A binder for this site on the blue light sensor protein of Methylotenera faces a mixed chemical problem. Helices and strands present greasy side chains next to charged and polar ones, and covering the first kind risks cutting the second off from water.

Target sequence: MIRLLYSSQATQNITEQDIAEILEKSQKNNQEVGITGVLLYGGHLFMQVLEGPEQAVLKKYIAICEDERNSLNKIIYISYADKRMFGDWSMATIQCDQIAFQRIFDLNSRATETIAPESFRETMRDFLRRLNSAKKDH

Starting nanobody (VHH): QVQLQESGGGLVQAGGSLRLSCAASGSGSRIKLMGWYRQAPGKQREFVAISLLAINLYAGSVKGRFTISRDNAKNTVYLQMNSLEPEDTAVYYCNVFYRKKDYWGQGTQVTVSA

In silico complex, binder last:
């Protein structure tokens, strides 16, 4: 299977209702095809991790790129994976502080090439820490 | 709407090479996701290689031996198969994913003799 990290930008202001609708549909569809991961957003900026079978993940990414609510889609990193990092989530969603997330987004999305493997691992650890913190606040 | 024309299959001795081609027509825009799958007799169709933009992914069994490439101007995907083994014997299918729909070629037979 593979793990894919991409960034994108919303073409309109996205509401909490829009996020809820995306999450509900994504969780059902993702479970059917074995996709797990996390969506982070702040302001108009998105970063998402998709884990799963190669065909399913790539088809999902193409569908996201074809969605009119997204623009400037960019693959930040892709790798083979033997184990899931986000296996407990068909698709978790984390709202981030807009200013702090802009910095994370810029560091990962400015390069014309994919990021280094070490930077990817650090980003994945950060995302996992954010997920575990969100669980506690429930 | 999308039509696929496969070519390049055949019979080859173990250790040999073949190059498969699949030309796609009938799309209104560039096809981003193209790939190759195979089905041996009595088995399910399995993933071989996929090309998305500049990213190429391979099944573990063919990594290092097979190379996927594409010509975007012709909407054509290629599979260069080197160091062929008898277990590579299968019908090879071109796949295109376009506007949320899968399109499949008719398949081309690859037979690798010992």
């Amino acid at each position: 299977m593979i793990r894919l990290l991409y960034s994108s930008q919303a073409t309109q202001n996205i509401t909490e209702q829009d996020i809820a609708e995306i999450l509900e549909k994504s969780q059902k569809n993702n479970q059917e095809v074995g996709i797990t991961g996390v969506l982070l957003y702040g302001g108009h900026l998105f970063m998402q991790v998709l884990e799963g079978p190669e065909q399913a993940v790539l088809k999902k990414y193409i569908a996201i790129c074809e969605d009119e609510r997204n623009s400037l889609n960019k693959i930040i990193y892709i790798s083979y994976a033997d184990k899931r990092m986000f296996g407990d989530w068909s698709m978790a969603t984390i709202q981030c502080d807009q200013i702090a997330f802009q910095r994370i987004f810029d560091l990962n999305s400015r390069a014309t090439e994919t990021i280094a493997p070490e930077s990817f691992r650090e980003t994945m650890r950060d995302f996992l820490r954010r997920l575990n913190s969100a669980k506690k606040d429930h | 709407q999308v039509q696929l024309q496969e070519s390049g299959g055949g019979l080859v001795q173990a250790g040999g090479s073949l190059r498969l081609s699949c030309a796609a027509s009938g799309s209104g825009s560039r096809i981003k996701l193209m790939g190759w799958y195979r089905q041996a007799p009595g088995k399910q169709r399995e993933f071989v290689a996929i090309s998305l933009l500049a990213i190429n992914l391979y099944a573990g069994s063919v990594k290092g031996r097979f190379t996927i490439s594409r010509d975007n101007a012709k909407n054509t995907v290629y599979l260069q198969m080197n160091s062929l083994e008898p277990e590579d014997t299968a019908v090879y299918y071109c796949n295109v994913f376009y506007r949320k729909k899968d399109y499949w070629g008719q398949g081309t037979q690859v037979t690798v003799s010992a």

Nothing here is measured, as all structures and outcomes are computed predictions. Numbering is sequential along each chain and follows no antibody scheme. Residues belong to the binder unless called the target's. Each mutant is made from, and compared with, the reference: the best design so far.

Problem: How does I50L/F97D compare with the starting design in predicted affinity?

Solution: It falls short. I50 in CDR2 rests on target Q55 and L58, and F97 in CDR3 on target K59 and I62, whereas the mutant cannot be placed reliably. Aspartate probably covers I62 poorly, though either mutation could be responsible.

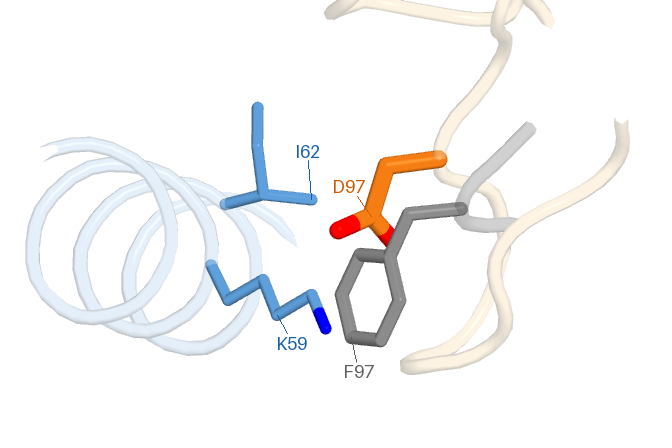
F97D, with the old side chain gray, the new one orange, and target K59 and I62 blue. Each close-up shows one of several predicted models, with close polar atoms joined by dashes; the description keeps to bonds found in a majority of the models.

Problem: Does L52V/Y58W leave predicted binding unchanged?

Solution: No, it goes down. In CDR2, L52 lies against target L58, Y61 and I62, and Y58 makes a backbone hydrogen bond to target Y80. The mutant's pose is uncertain. Valine may be too short, or tryptophan too bulky.

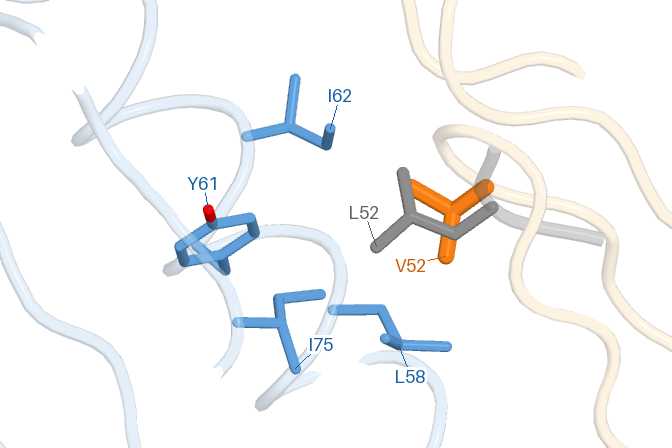
L52V beside target L58, Y61, I62 and I75.

Problem: What change in predicted affinity results from L33F?

Solution: Predicted affinity falls. L33 in CDR1 sits on the target helix at L58, K59 and I62, and with phenylalanine no dependable pose emerges. Both are hydrophobic, so the ring's size or shape is the likely difficulty.

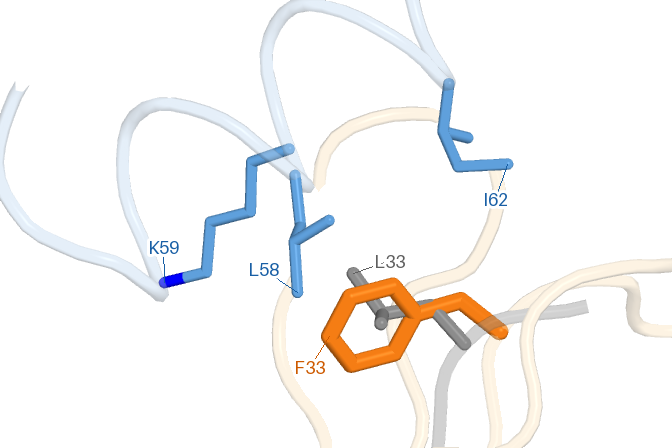
L33F beside target L58, K59 and I62.

Problem: Before Y58A goes on the order sheet, is it expected to hurt binding?

Solution: No, it is predicted to help, and this mutant becomes the reference. The backbone hydrogen bond to target Y80 gives way to a glancing contact, while neighbouring L57 picks up target S79. The loop may settle differently, but these contacts do not clearly explain the gain.

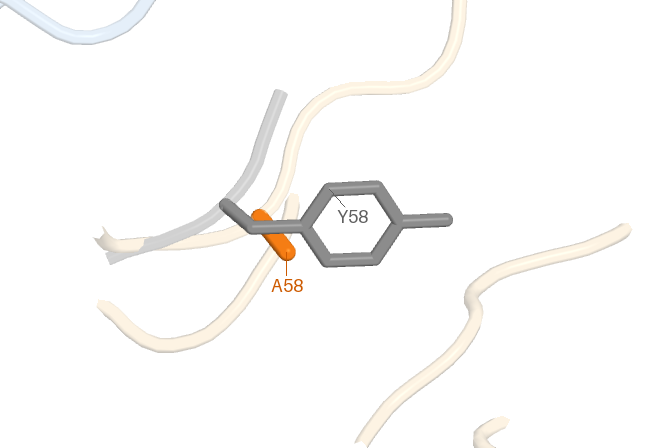
Y58A, with no target residue near enough to draw.

Problem: Does L33V/L57M favour or disfavour predicted binding?

Solution: It disfavours it. L33 touches target L58 and I62, and L57 in CDR2 meets target strand residues I2, I78 and S79. The mutant finds no convincing placement. Shortening one leucine and making the other more flexible may loosen both patches.

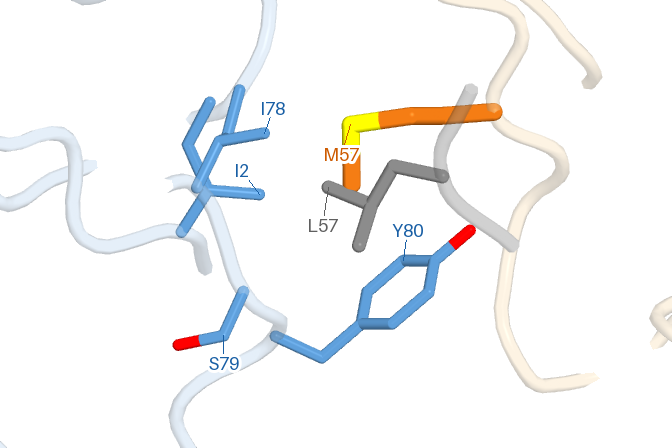
L57M beside target I2, I78, S79 and Y80.

Problem: How does the modelled affinity of S29G/K32L compare with the reference?

Solution: It falls short. Neither CDR1 residue holds a steady target contact in the reference, so lost contacts cannot explain the decline or why the mutant's pose becomes doubtful.

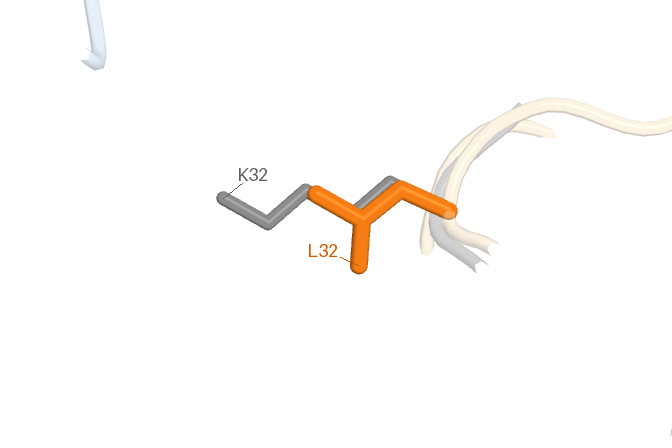
K32L, with no target residue near enough to draw.

Problem: Does L57F leave computed binding unchanged?

Solution: Yes, essentially, and the reference stays. Phenylalanine keeps leucine's contacts with target I2, I78 and S79 and adds Y80. The strand surface seems to accept a ring, without evident benefit here.

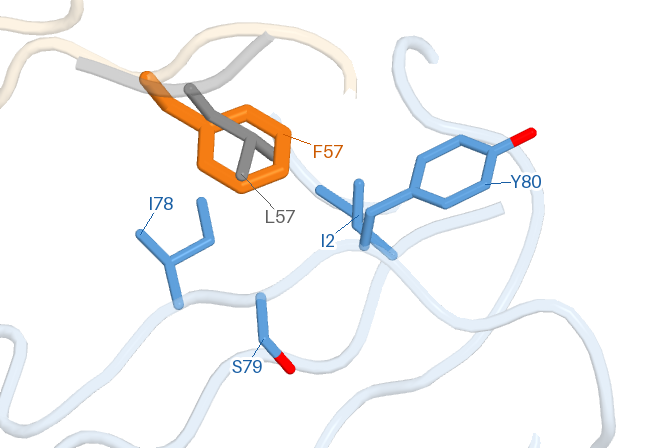
L57F beside target I2, I78, S79 and Y80.

Problem: What happens to predicted affinity with A54K/L57Y?

Solution: It falls. A54 in CDR2 has no lasting contact, L57 lies on the target strands, and the mutant's position is unresolved. Since phenylalanine is tolerated at 57, suspicion falls on tyrosine's hydroxyl or the new charge at 54.

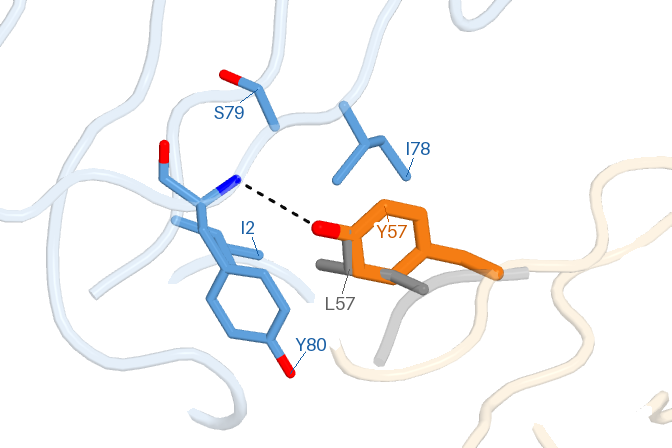
L57Y beside target I2, I78, S79 and Y80.

Problem: Would ordering S29T/L57F mean a loss of predicted binding?

Solution: No, it is essentially neutral, and is not carried forward. Position 29 makes no steady contact as serine or threonine, while F57 again adds target Y80 to leucine's contacts.

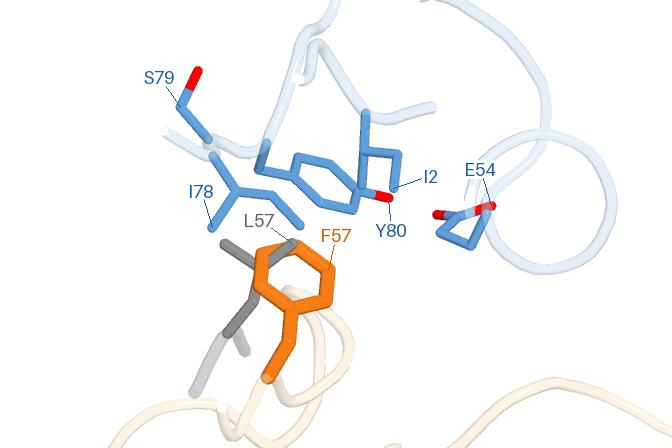
L57F beside target I2, E54, I78, S79 and Y80.

Problem: Does I55Y/D102Q favour or disfavour modelled binding?

Solution: It strongly disfavours it. I55 in CDR2 nestles against target I75 and I78, and D102 in CDR3 forms a salt bridge with target K59. No trustworthy pose remains. Glutamine cannot supply that negative charge, and tyrosine may crowd the strands, but their shares of the loss are unknown.

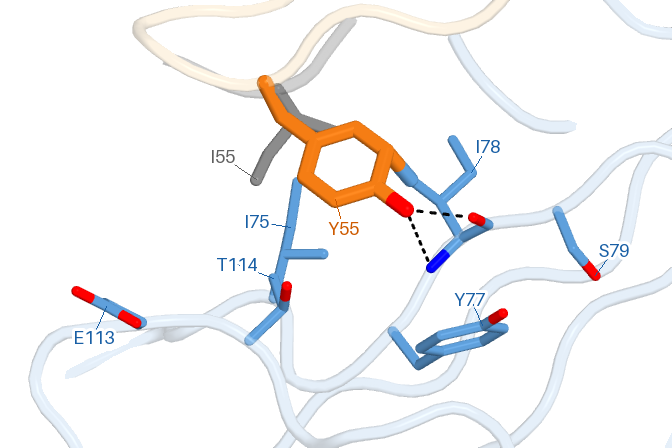
I55Y near target I75, Y77, I78 and S79.

Problem: How does L57F/K100L compare with the reference in predicted affinity?

Solution: It far outperforms the reference and replaces it. F57 adds target E54 and Y80 to leucine's contacts. In CDR3, K100 only grazes target E66, whereas L100 settles on target A63. Elsewhere, K32 gains target I62, L33 trades target I62 for K59, I50 gains target Q55, and I55 loses target I75. Because L57F alone is neutral, K100L probably drives the gain, perhaps together with the ring. Leucine plausibly suits the small nonpolar A63 better than a charged lysine does.

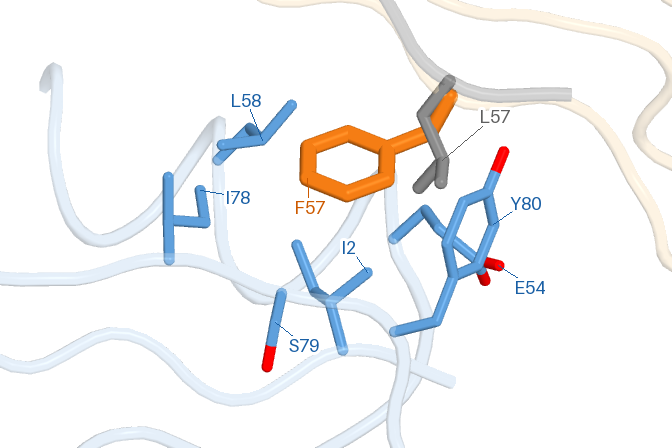
L57F beside target I2, E54, L58, I78, S79 and Y80.

Problem: Does A58G/L100Y leave predicted binding unchanged?

Solution: No, it drops sharply. In this reference A58 makes the backbone hydrogen bond to target Y80 and L100 covers target A63, but the mutant cannot be positioned with confidence. Glycine may make the backbone too mobile, or tyrosine may fit the helix poorly.

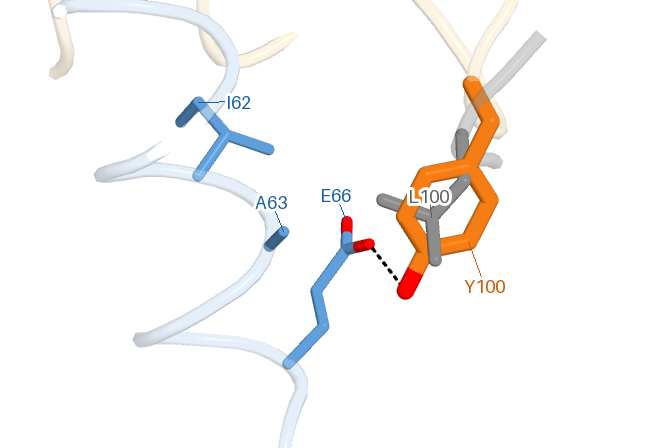
L100Y beside target I62, A63 and E66.

Problem: How does predicted affinity respond to L52A/L100Y?

Solution: It falls steeply. L52 contacts target L58 and I62, which alanine would struggle to reach, and the mutant has no reliable pose. Replacing L100 over target A63 with tyrosine accompanies both this loss and the previous one, though it is never tested alone.

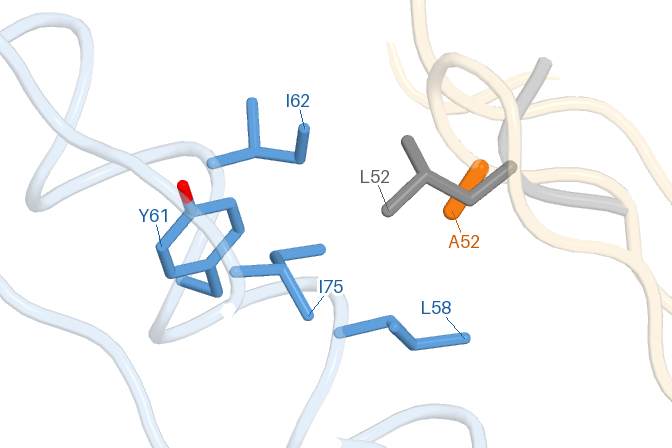
L52A beside target L58, Y61, I62 and I75.

Problem: Before L52Y/N56V is ordered, is it expected to hurt binding?

Solution: No, predicted binding improves, and it becomes the reference. Y52 keeps target L58 and I62 and extends to Y61 and I75. Position 56 in CDR2 merely brushes target Y80 before and after. L33 regains target I62 as K32 loses it, and L100 adds target E66. A ring spanning helix and strand is a plausible cause, although N56V may contribute.

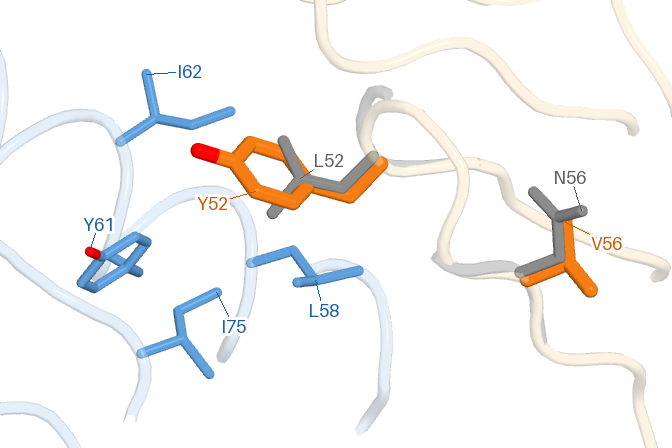
L52Y/N56V with target L58, Y61, I62 and I75.

Problem: Does L33F/F57V favour or disfavour computed binding?

Solution: It disfavours it. F33 keeps target K59 and I62 but loses L58. V57 keeps target E54 and Y80 but loses I2, I78 and S79. Framework Y37 also gives up its hydrogen bond and packing with target Q55, and Y52 leaves target I75. Valine seems too small for the strands, and L33F has already fared worse alone.

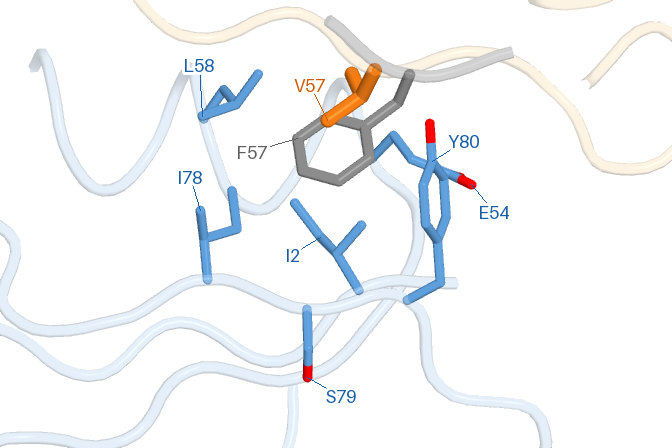
F57V beside target I2, E54, L58, I78, S79 and Y80.

Problem: How does A58Y/Y98F compare with the reference in modelled affinity?

Solution: It matches closely, and the reference stays. The hydrogen bond from position 58 to target Y80 persists, as a backbone bond can with either side chain. Position 98 in CDR3 has no steady contact either way. Alanine's earlier advantage at 58 may therefore depend on its surroundings.

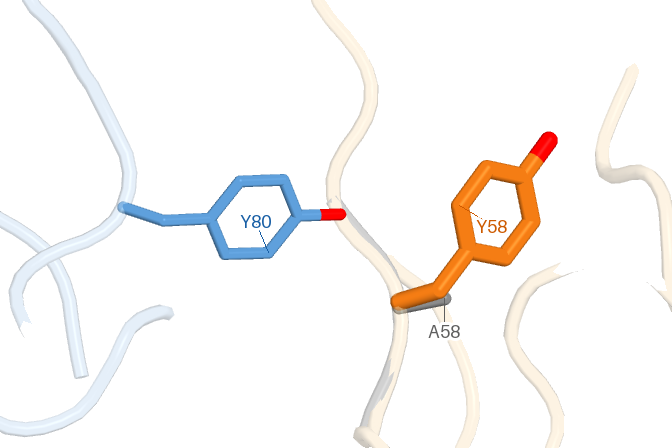
A58Y beside target Y80.

Problem: What change in predicted affinity follows from Y52L/L100K?

Solution: Predicted affinity falls. L52 keeps target L58 and I62 but loses Y61 and I75. K100 leaves target A63 and only skims E66, while K32 regains target I62. Both reversions shrink the packed surface, which probably accounts for the decline.

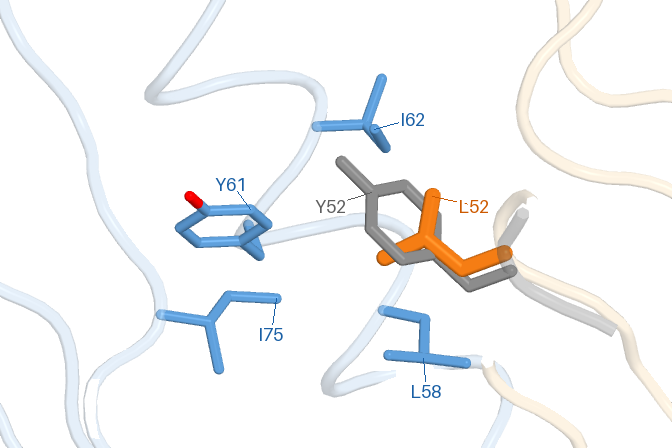
Y52L beside target L58, Y61, I62 and I75.

The best design overall carries L52Y/N56V/L57F/Y58A/K100L. It is predicted to bind far better than the start, and its interface is modelled with confidence.

Final sequence: QVQLQESGGGLVQAGGSLRLSCAASGSGSRIKLMGWYRQAPGKQREFVAISYLAIVFAAGSVKGRFTISRDNAKNTVYLQMNSLEPEDTAVYYCNVFYRLKDYWGQGTQVTVSA

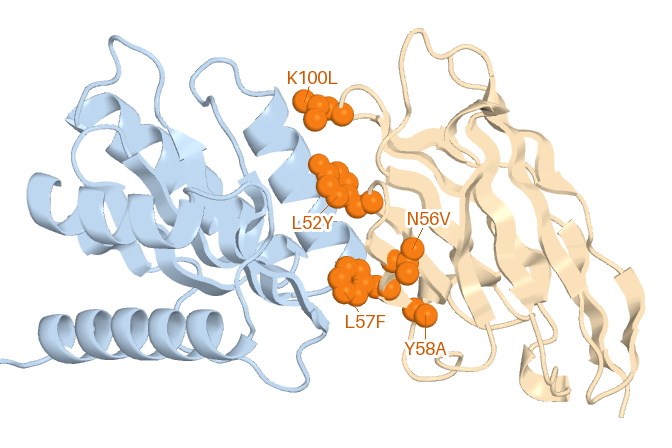
The final complex, with the target pale blue, the binder pale orange, and side chains that differ from the start as orange spheres.

What does this target want from a binder? The predictions favour closely fitted hydrophobic cover for its helix: L33, I50 and F97 over the patch formed by target L58, K59 and I62, and L100 over target A63 and E66. Y52 links that helix to target I75, while I55 and F57 cover the strands, with leucine serving about as well at 57 in an earlier reference. Framework F47 and K63 lie against target E54 and Y80, respectively.

The favoured design also gives polar groups partners. Y37 and N95 hydrogen bond to target Q55, D102 pairs with target K59, and position 58, as alanine or tyrosine, makes a backbone hydrogen bond to target Y80.

The predictions argue most directly against phenylalanine at 33. Less certainly, because the evidence comes from paired mutations, they discourage small side chains at 33, 52 and 57, tyrosine at 55, 57 or 100, glycine at 58, aspartate at 97, lysine at 100, and losing the negative charge at 102.